# Designing a minibinder for a Pseudomonas methyltransferase-related protein

The target is a methylated-DNA-protein-cysteine methyltransferase related protein from Pseudomonas panipatensis, possibly a single domain of it.

Target sequence: MCQRPSPSAPSAPDRQSQQMRREAIYLALSQVPQGFVVSYGELAALAGLGRAARLVGRILGQLPEDSRLPWHRVIAAGGRISLPLGSPSGDEQRARLRAEGVRIHNDRVDIRRHGWLSNQLS

Starting binder, 87 residues: QNLANLSEEEMESAILYMLGAGDEEIEEYMDRIQEIHRDESLSRREKLRQYAEILEEYLERFEREVEENPELREEYEEMKEFFESLR

Co-folded model of the target and the binder:
Amino acid sequence: MCQRPSPSAPSAPDRQSQQMRREAIYLALSQVPQGFVVSYGELAALAGLGRAARLVGRILGQLPEDSRLPWHRVIAAGGRISLPLGSPSGDEQRARLRAEGVRIHNDRVDIRRHGWLSNQLS
Amino acid sequence: QNLANLSEEEMESAILYMLGAGDEEIEEYMDRIQEIHRDESLSRREKLRQYAEILEEYLERFEREVEENPELREEYEEMKEFFESLR
Repeated sequence: MCQRPSPSAPSAPDRQSQQMRREAIYLALSQVPQGFVVSYGELAALAGLGRAARLVGRILGQLPEDSRLPWHRVIAAGGRISLPLGSPSGDEQRARLRAEGVRIHNDRVDIRRHGWLSNQLS
Repeated sequence: QNLANLSEEEMESAILYMLGAGDEEIEEYMDRIQEIHRDESLSRREKLRQYAEILEEYLERFEREVEENPELREEYEEMKEFFESLR
């Protein structure tokens, strides 16, 4: 019988730091308001994780199907929606954003209008 | 590393992990993925094969980035372990 190890199962000394990073990302994500978006890197920075932007992608891909976190509000840099087969799918992401009034043109969100951090920093 | 054997769900997870990099280099990879996605002449299996080629290119580039920026080694090893666990 072959078992594949969990991709998020770090060594015992790292377990607290991995859980703390996951929880920080969840908290930051839960704060993104309806009608706004953040990039993966912006979410990592909000969570206090700096260069852990790739970890954000991993954690979002591991969300349970019944998660109420607003994963659809996370987009690639420059506003790109580029999840052709992402989990959840790019079609679902687009549908949820449009239902919130977010405009999408050529698979890009208008960051001047809908970017959460860019609207806070100016 | 044989990412061409991933299921659609596993491939989506791998692509989502790559998207987390969030820089302009990822934009080029994502443009190529979107072109493949929209190409109606390609079968689903062929699309998965081509996505895998793009992910492998990304992993090779990340490996070179680690050689120049050793502080990234832990992140690179975590990503490799994740991709290996999918297969």

The target site includes an arginine-rich stretch from Arg51 to Gln62, nearby Tyr40, and a mostly loop segment from Ala76 to Gly90. Every structure and outcome here comes from prediction, with no binding measured. Each trial changes the incumbent, the best binder so far. The first incumbent is the starting design, which has no reliable placement on the target.

## Trial 1

What do L16I, G22L, D31S and S85H do to the predicted strength of the complex?

Result: They weaken it. The changes fall in helix 1, the following loop, helix 2 and helix 4, respectively. Neither design docks convincingly, so contacts offer no explanation. The incumbent stays.

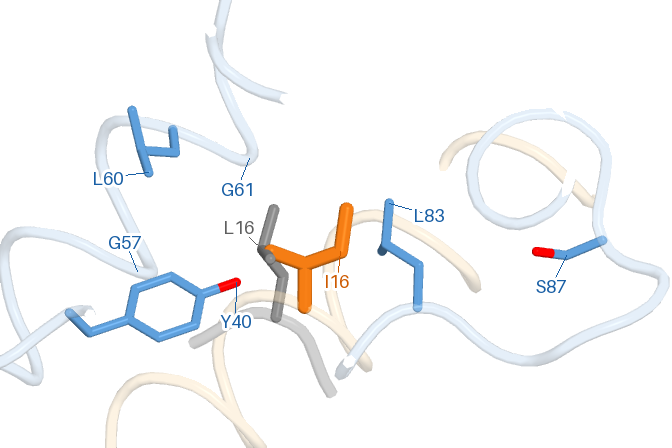
L16I near target Tyr40, Gly57 and Leu60, with the old side chain gray, the new one orange and target residues blue. Only one of the repeated predictions is pictured each time, with dashes for its possible hydrogen bonds; some don't hold up in repeat predictions, and the text doesn't count them.

## Trial 2

Is predicted binding impaired by G20A?

Result: Yes. This adds a methyl group to the loop after helix 1, but placement remains too uncertain to say why that hurts. Binder Gly20 stays.

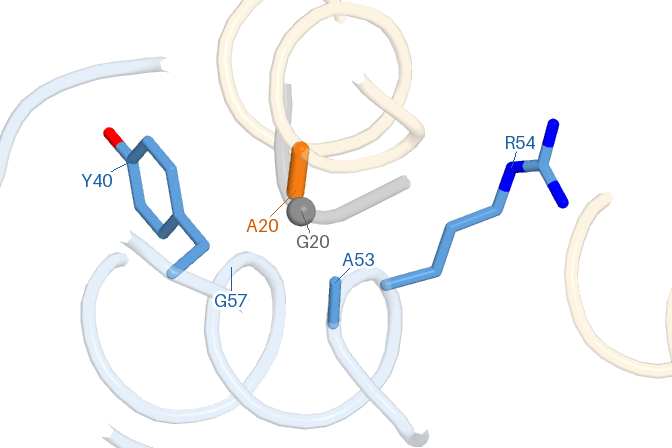
G20A near target Tyr40, Ala53 and Arg54.

## Trial 3

Would R38N tighten or loosen the modelled grip on the target?

Result: Tighten it. The binder now settles into position, although Asn38, in helix 2, only grazes target Leu85. So light a touch hardly explains the gain. R38N is carried forward.

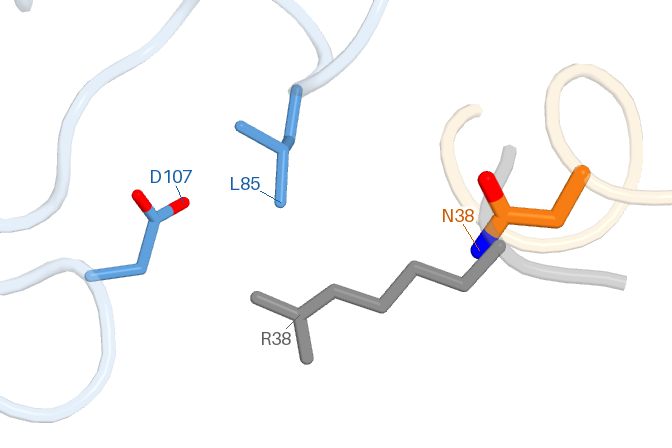
R38N near target Leu85 and Asp107.

## Trial 4

What do L16M, L19Q, A21E and H37Y do to the computed strength of the complex?

Result: They strengthen it. In helix 1, position 16 trades target Leu83 for Tyr40 and Leu60, still covering Gly57. In the loop, Gln19 hydrogen-bonds to target Ser82, which leucine only rested against, while position 21 shifts from target Arg54 to Arg51. In helix 2, Tyr37 lies along target Pro84, Gly86 and Ser87 as histidine did, keeping the backbone hydrogen bond to Gly86. No change can be credited alone, and all are carried forward.

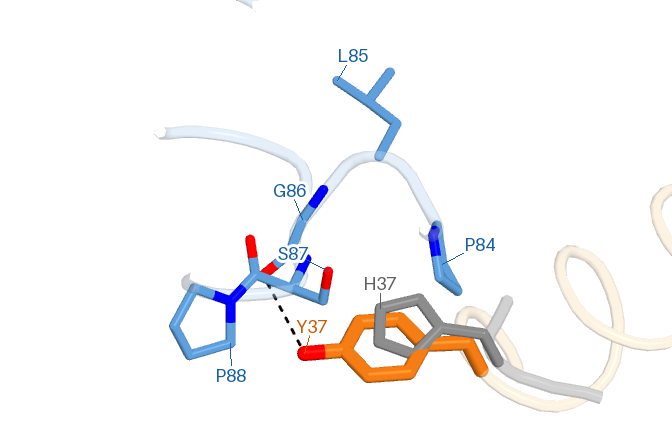
H37Y beside the target segment from Pro84 to Pro88.

## Trial 5

Is modelled binding impaired by E12V and M16Q?

Result: Yes. In helix 1, valine cannot make glutamate's hydrogen bonds to target Ser89. Gln16 touches target Leu83 but gives up methionine's contacts with Tyr40, Gly57 and Leu60, a patch that probably prefers a nonpolar partner. Both changes are dropped.

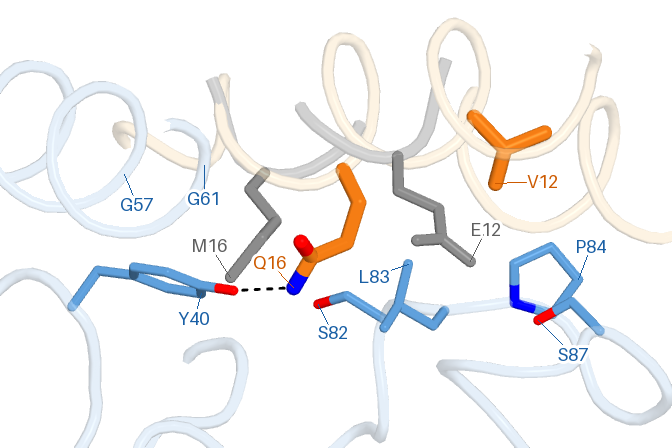
M16Q and E12V near target Tyr40, Gly57 and Leu83.

## Trial 6

Would Y17F and Y58F tighten or loosen the predicted grip?

Result: Loosen it. Each removes a hydroxyl. Position 17, in helix 1, keeps target Arg58 but loses Arg54. Position 58, in helix 3, still touches target Arg54 but no longer hydrogen-bonds to it, a plausible cost. Neither is kept.

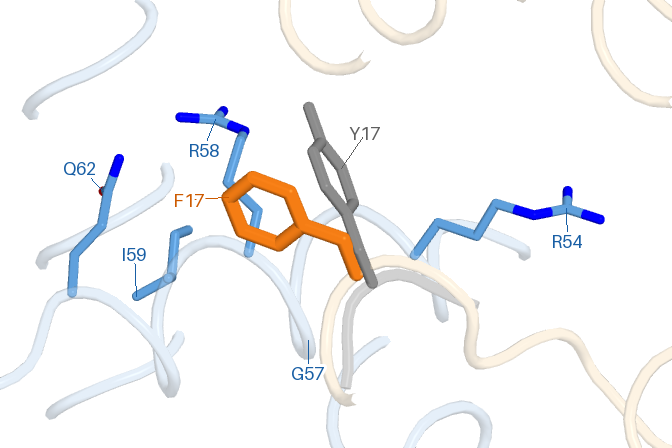
Y17F near target Arg54 and Arg58.

## Trial 7

What does E78F do to the modelled strength of the complex?

Result: Nothing notable. In helix 4, glutamate only brushes target Arg58, whereas phenylalanine rests against it and Gln18. Binder Tyr17 meanwhile loses target Arg54, perhaps offsetting the gain. The incumbent stays.

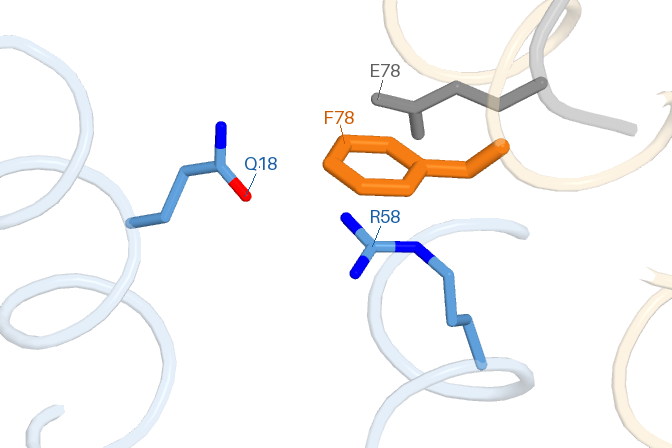
E78F near target Gln18 and Arg58.

## Trial 8

Is computed binding impaired by L72F?

Result: Not at all; it's enhanced. Leucine in helix 4 makes no lasting contact, but phenylalanine reaches target Arg51. A flat aromatic ring suits arginine's long chain and flat, charged tip, which may explain the gain. L72F joins the incumbent.

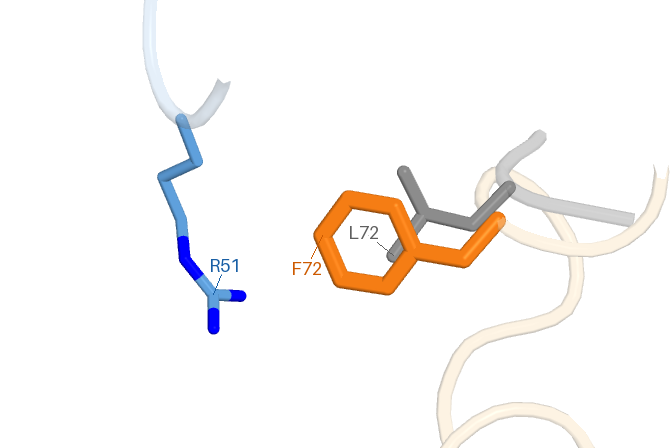
L72F beside target Arg51.

## Trial 9

Would M16F and Y58E tighten or loosen the expected grip?

Result: Loosen it greatly. Phe16 keeps methionine's contacts with target Gly57 and Leu60 and adds Tyr40, Gly61 and Leu83. Binder Glu58 replaces a hydrogen bond to target Arg54 with a salt bridge. These apparent gains don't explain the loss, though a rigid ring at 16 may fit less well than flexible methionine. Both are dropped.

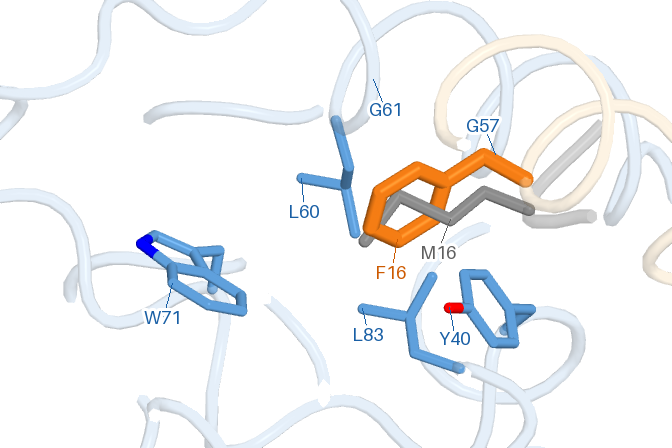
M16F near target Tyr40, Gly57, Leu60 and Leu83.

## Trial 10

What do E8K and E74A do to the predicted strength of the complex?

Result: They weaken it. Position 8, in helix 1, only skims target Pro88 either way, and position 74, in helix 4, has no stable partner. Elsewhere, hydrogen bonds to target Ser82 and Ser87 disappear. A more positive binder may also suit this arginine-rich site less well. The incumbent stays.

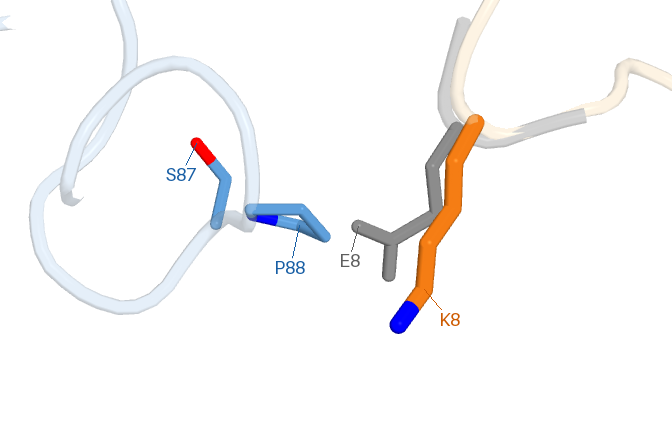
E8K near target Ser87 and Pro88.

## Trial 11

Is modelled binding impaired by D31Y and Q34T?

Result: Yes, severely. Helix 2 loses Asp31's salt bridge to target Arg80, along with Gln34's contact with target Pro84 and hydrogen bond to the Leu85 backbone. Neither replacement finds a lasting partner, which likely explains the drop. Both are discarded.

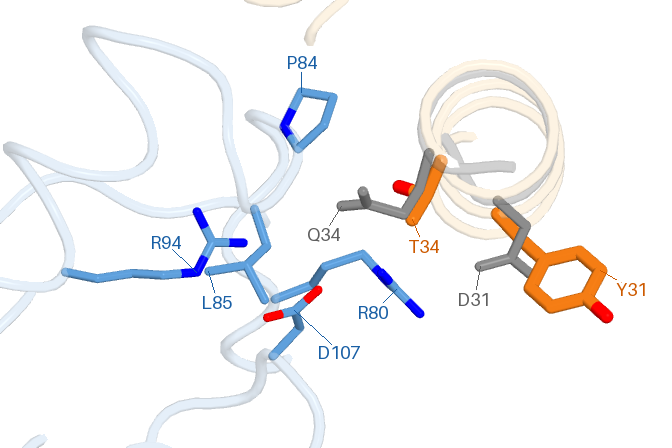
Q34T and D31Y near target Arg80, Pro84 and Leu85.

## Trial 12

Would E9N and Y37F tighten or loosen the computed grip?

Result: Loosen it greatly. Asn9, in helix 1, removes a negative charge near target Glu65, seemingly a relief. Phe37 keeps the ring contacts but cannot hydrogen-bond to the target Gly86 backbone. The missing hydroxyl is the likelier cause, though it isn't tested alone. Neither change is kept.

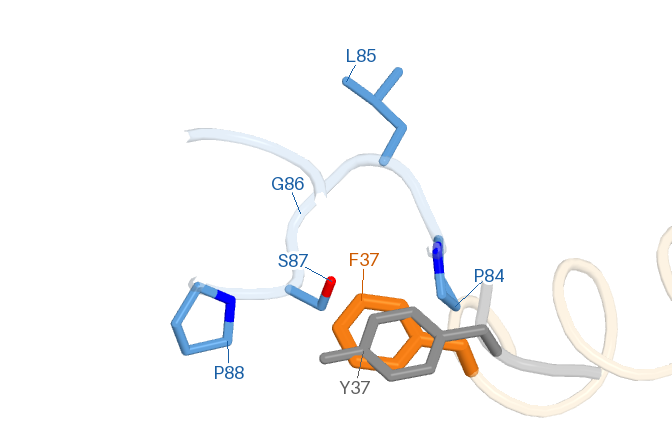
Y37F beside target Pro84, Gly86 and Ser87.

## Trial 13

What do Y17M and E78F do to the expected strength of the complex?

Result: They strengthen it. Met17 keeps tyrosine's contact with target Arg58 while releasing Arg54. Phe78 also meets target Arg58, where glutamate only grazed Gln18, and binder Glu21 gains a hydrogen bond to the target Ala52 backbone. E78F alone made little difference on an earlier incumbent, so Met17 or the pairing may matter. Both are carried forward.

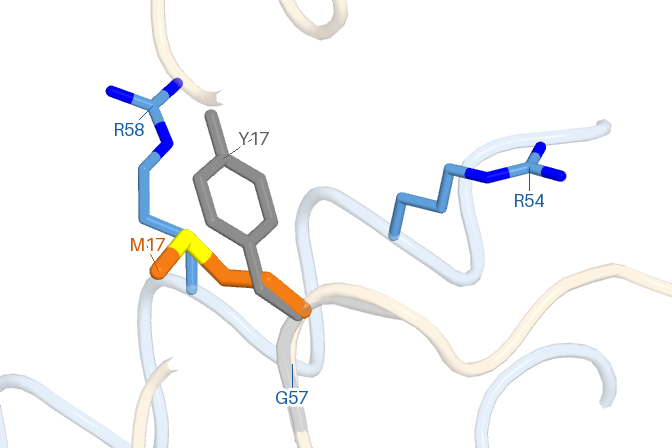
Y17M near target Arg54 and Arg58.

## Trial 14

Is predicted binding impaired by N38R?

Result: No, it's preserved. Restoring arginine removes a faint touch on target Leu85. Binder Tyr37 loses its hydrogen bonds to the target backbone, while binder Glu12 and Gln19 gain bonds to target serines. Asn38 stays, though it now seems dispensable.

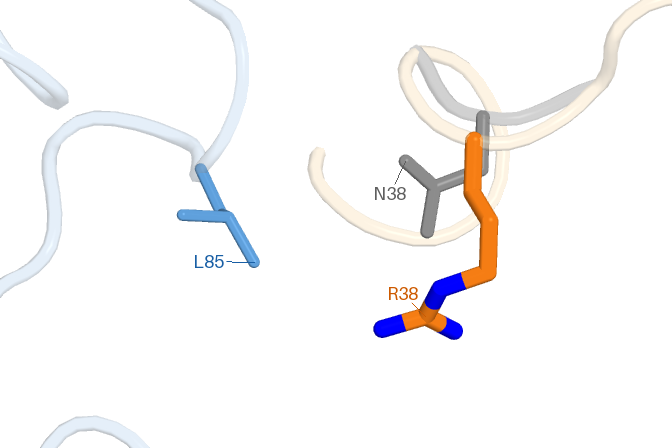
N38R near target Leu85.

## Trial 15

Would G20A tighten or loosen the modelled grip on this incumbent?

Result: Loosen it. Glycine only brushes target Ala53 and Arg54, while alanine presses against Tyr40 and Ala53. However, binder Glu21 loses target Arg51, and binder Glu12 loses its bond to the target Ser89 backbone. The loop may need glycine's small size or backbone freedom. Gly20 stays.

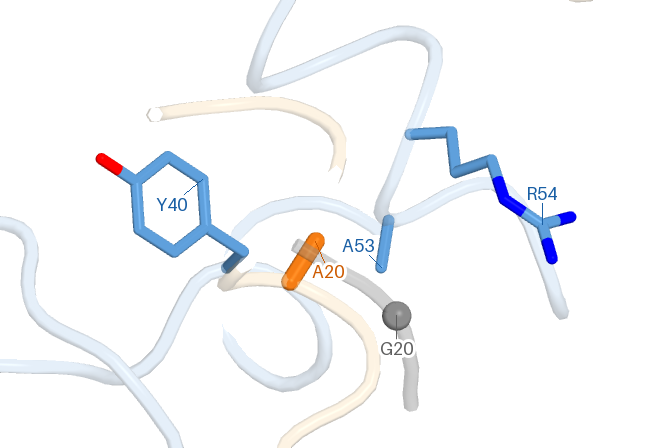
G20A near target Tyr40, Ala53 and Arg54.

## Trial 16

What do E8P and E12S do to the computed strength of the complex?

Result: They weaken it drastically. Glu8 had touched target Pro88, and Glu12 had met target Leu83 and hydrogen-bonded to Ser89. Now the binder has no dependable placement. Serine may be too short to reach, and proline may disturb helix 1. Both are dropped.

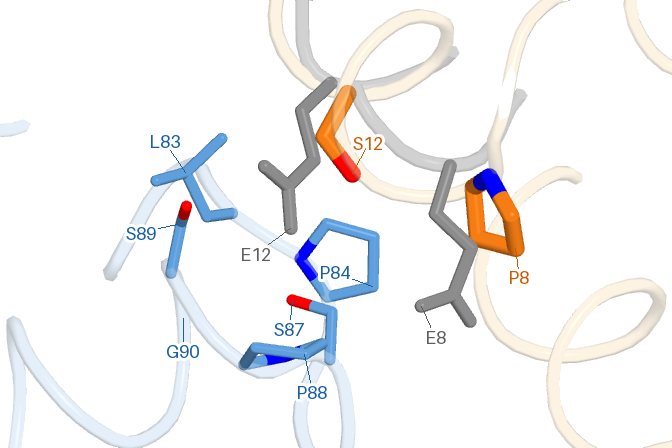
E12S and E8P near target Leu83, Pro88 and Ser89.

## Trial 17

Is modelled binding impaired by N38R and R64E?

Result: No, it's about the same. Arg38 again gives up the light touch on target Leu85. Position 64, in helix 3, has no persistent partner with either charge, which fits the lack of effect. The incumbent stays.

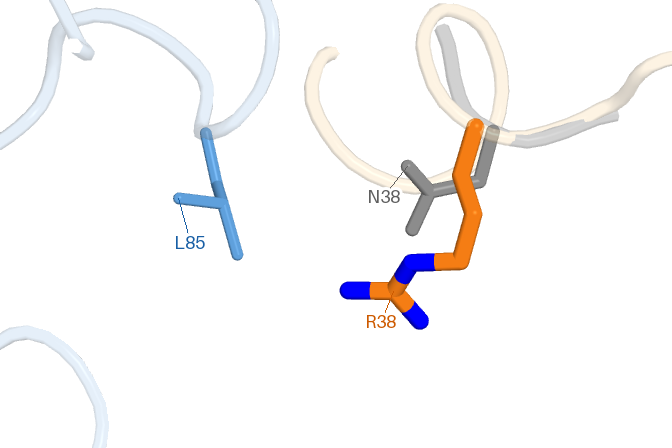
N38R beside target Leu85.

## Trial 18

Would Q19N, Y58R, F72Y and F78L tighten or loosen the predicted grip?

Result: Loosen it greatly. Asn19 keeps target Tyr40 and turns a contact with Ser82 into a hydrogen bond, and Tyr72 adds one to target Arg51. However, Leu78 leaves target Arg58 for Gln18, and binder Glu21 loses its bonds to the target backbone. Arginine at binder position 58 also replaces a hydrogen bond to target Arg54 with a repelling charge, a plausible but unisolated cause. None is kept.

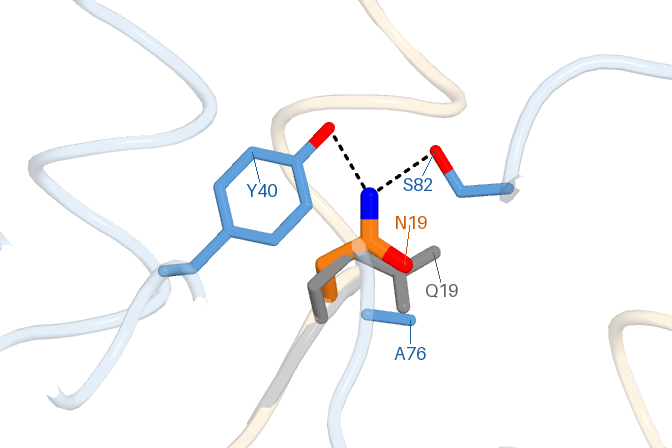
Q19N near target Tyr40, Ala76 and Ser82.

## Trial 19

What does Q34K do to the expected strength of the complex?

Result: Nothing notable. Lysine keeps target Pro84, swaps a backbone hydrogen bond from Leu85 to Ile81, and forms a salt bridge with Asp107. It also approaches positively charged target Arg80 and Arg94, so gains and costs may cancel. Gln34 stays.

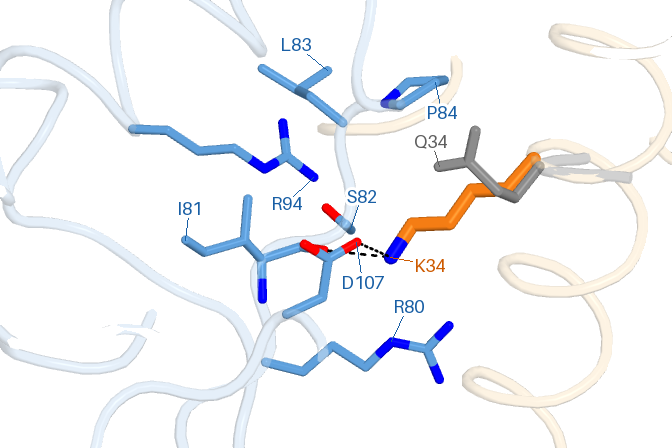
Q34K among target Arg80, Ile81, Pro84, Arg94 and Asp107.

## The final design

The best design comes from trial 13 and carries L16M, Y17M, L19Q, A21E, H37Y, R38N, L72F and E78F. Its interface is modelled with confidence, and it is predicted to bind far better than the start.

Final sequence: QNLANLSEEEMESAIMMMQGEGDEEIEEYMDRIQEIYNDESLSRREKLRQYAEILEEYLERFEREVEENPEFREEYEFMKEFFESLR

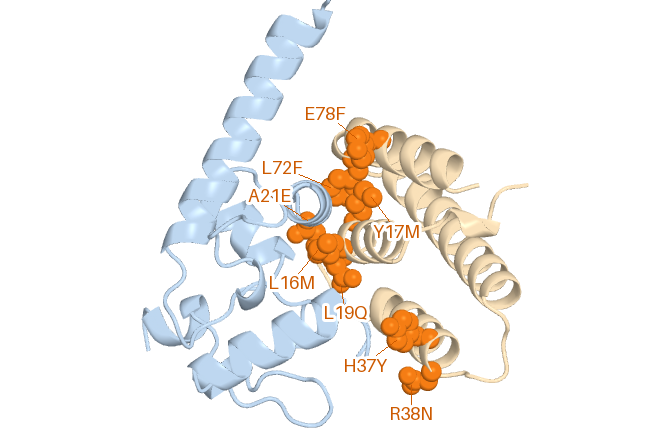
The whole final complex, with the target pale blue, the binder pale orange and side chains that differ from the start as orange spheres.

## What this target wants

The predictions favor acidic and aromatic partners for the target's arginines. Binder Glu27 and Asp31 pair with target Arg80, Glu65 with Arg54, Glu71 with Arg51, and Glu75 with Arg58. Binder Phe72 covers target Arg51, the clearest isolated gain at the interface. Binder Tyr58 hydrogen-bonds to target Arg54, while Met17 and Phe78 share target Arg58.

Elsewhere, they favor flexible, nonpolar Met16 against target Tyr40, Gly57 and Leu60, and glycine at binder position 20. The target's exposed backbone appears to suit long hydrogen-bonding side chains, with binder Glu12 reaching Ser89, Glu21 reaching Ala52 and Ala53, Gln34 reaching Leu85, and Tyr37 reaching Gly86 and Ser87. Many of these preferences rest on grouped changes or the final model alone.

The predictions argue against shortening Glu12, stripping hydroxyls from Tyr37 or Tyr58, giving up the salt bridges to target Arg80, or facing target Arg54 with a positive charge. Extra contacts alone do not ensure better predicted binding, as alanine at binder position 20 shows.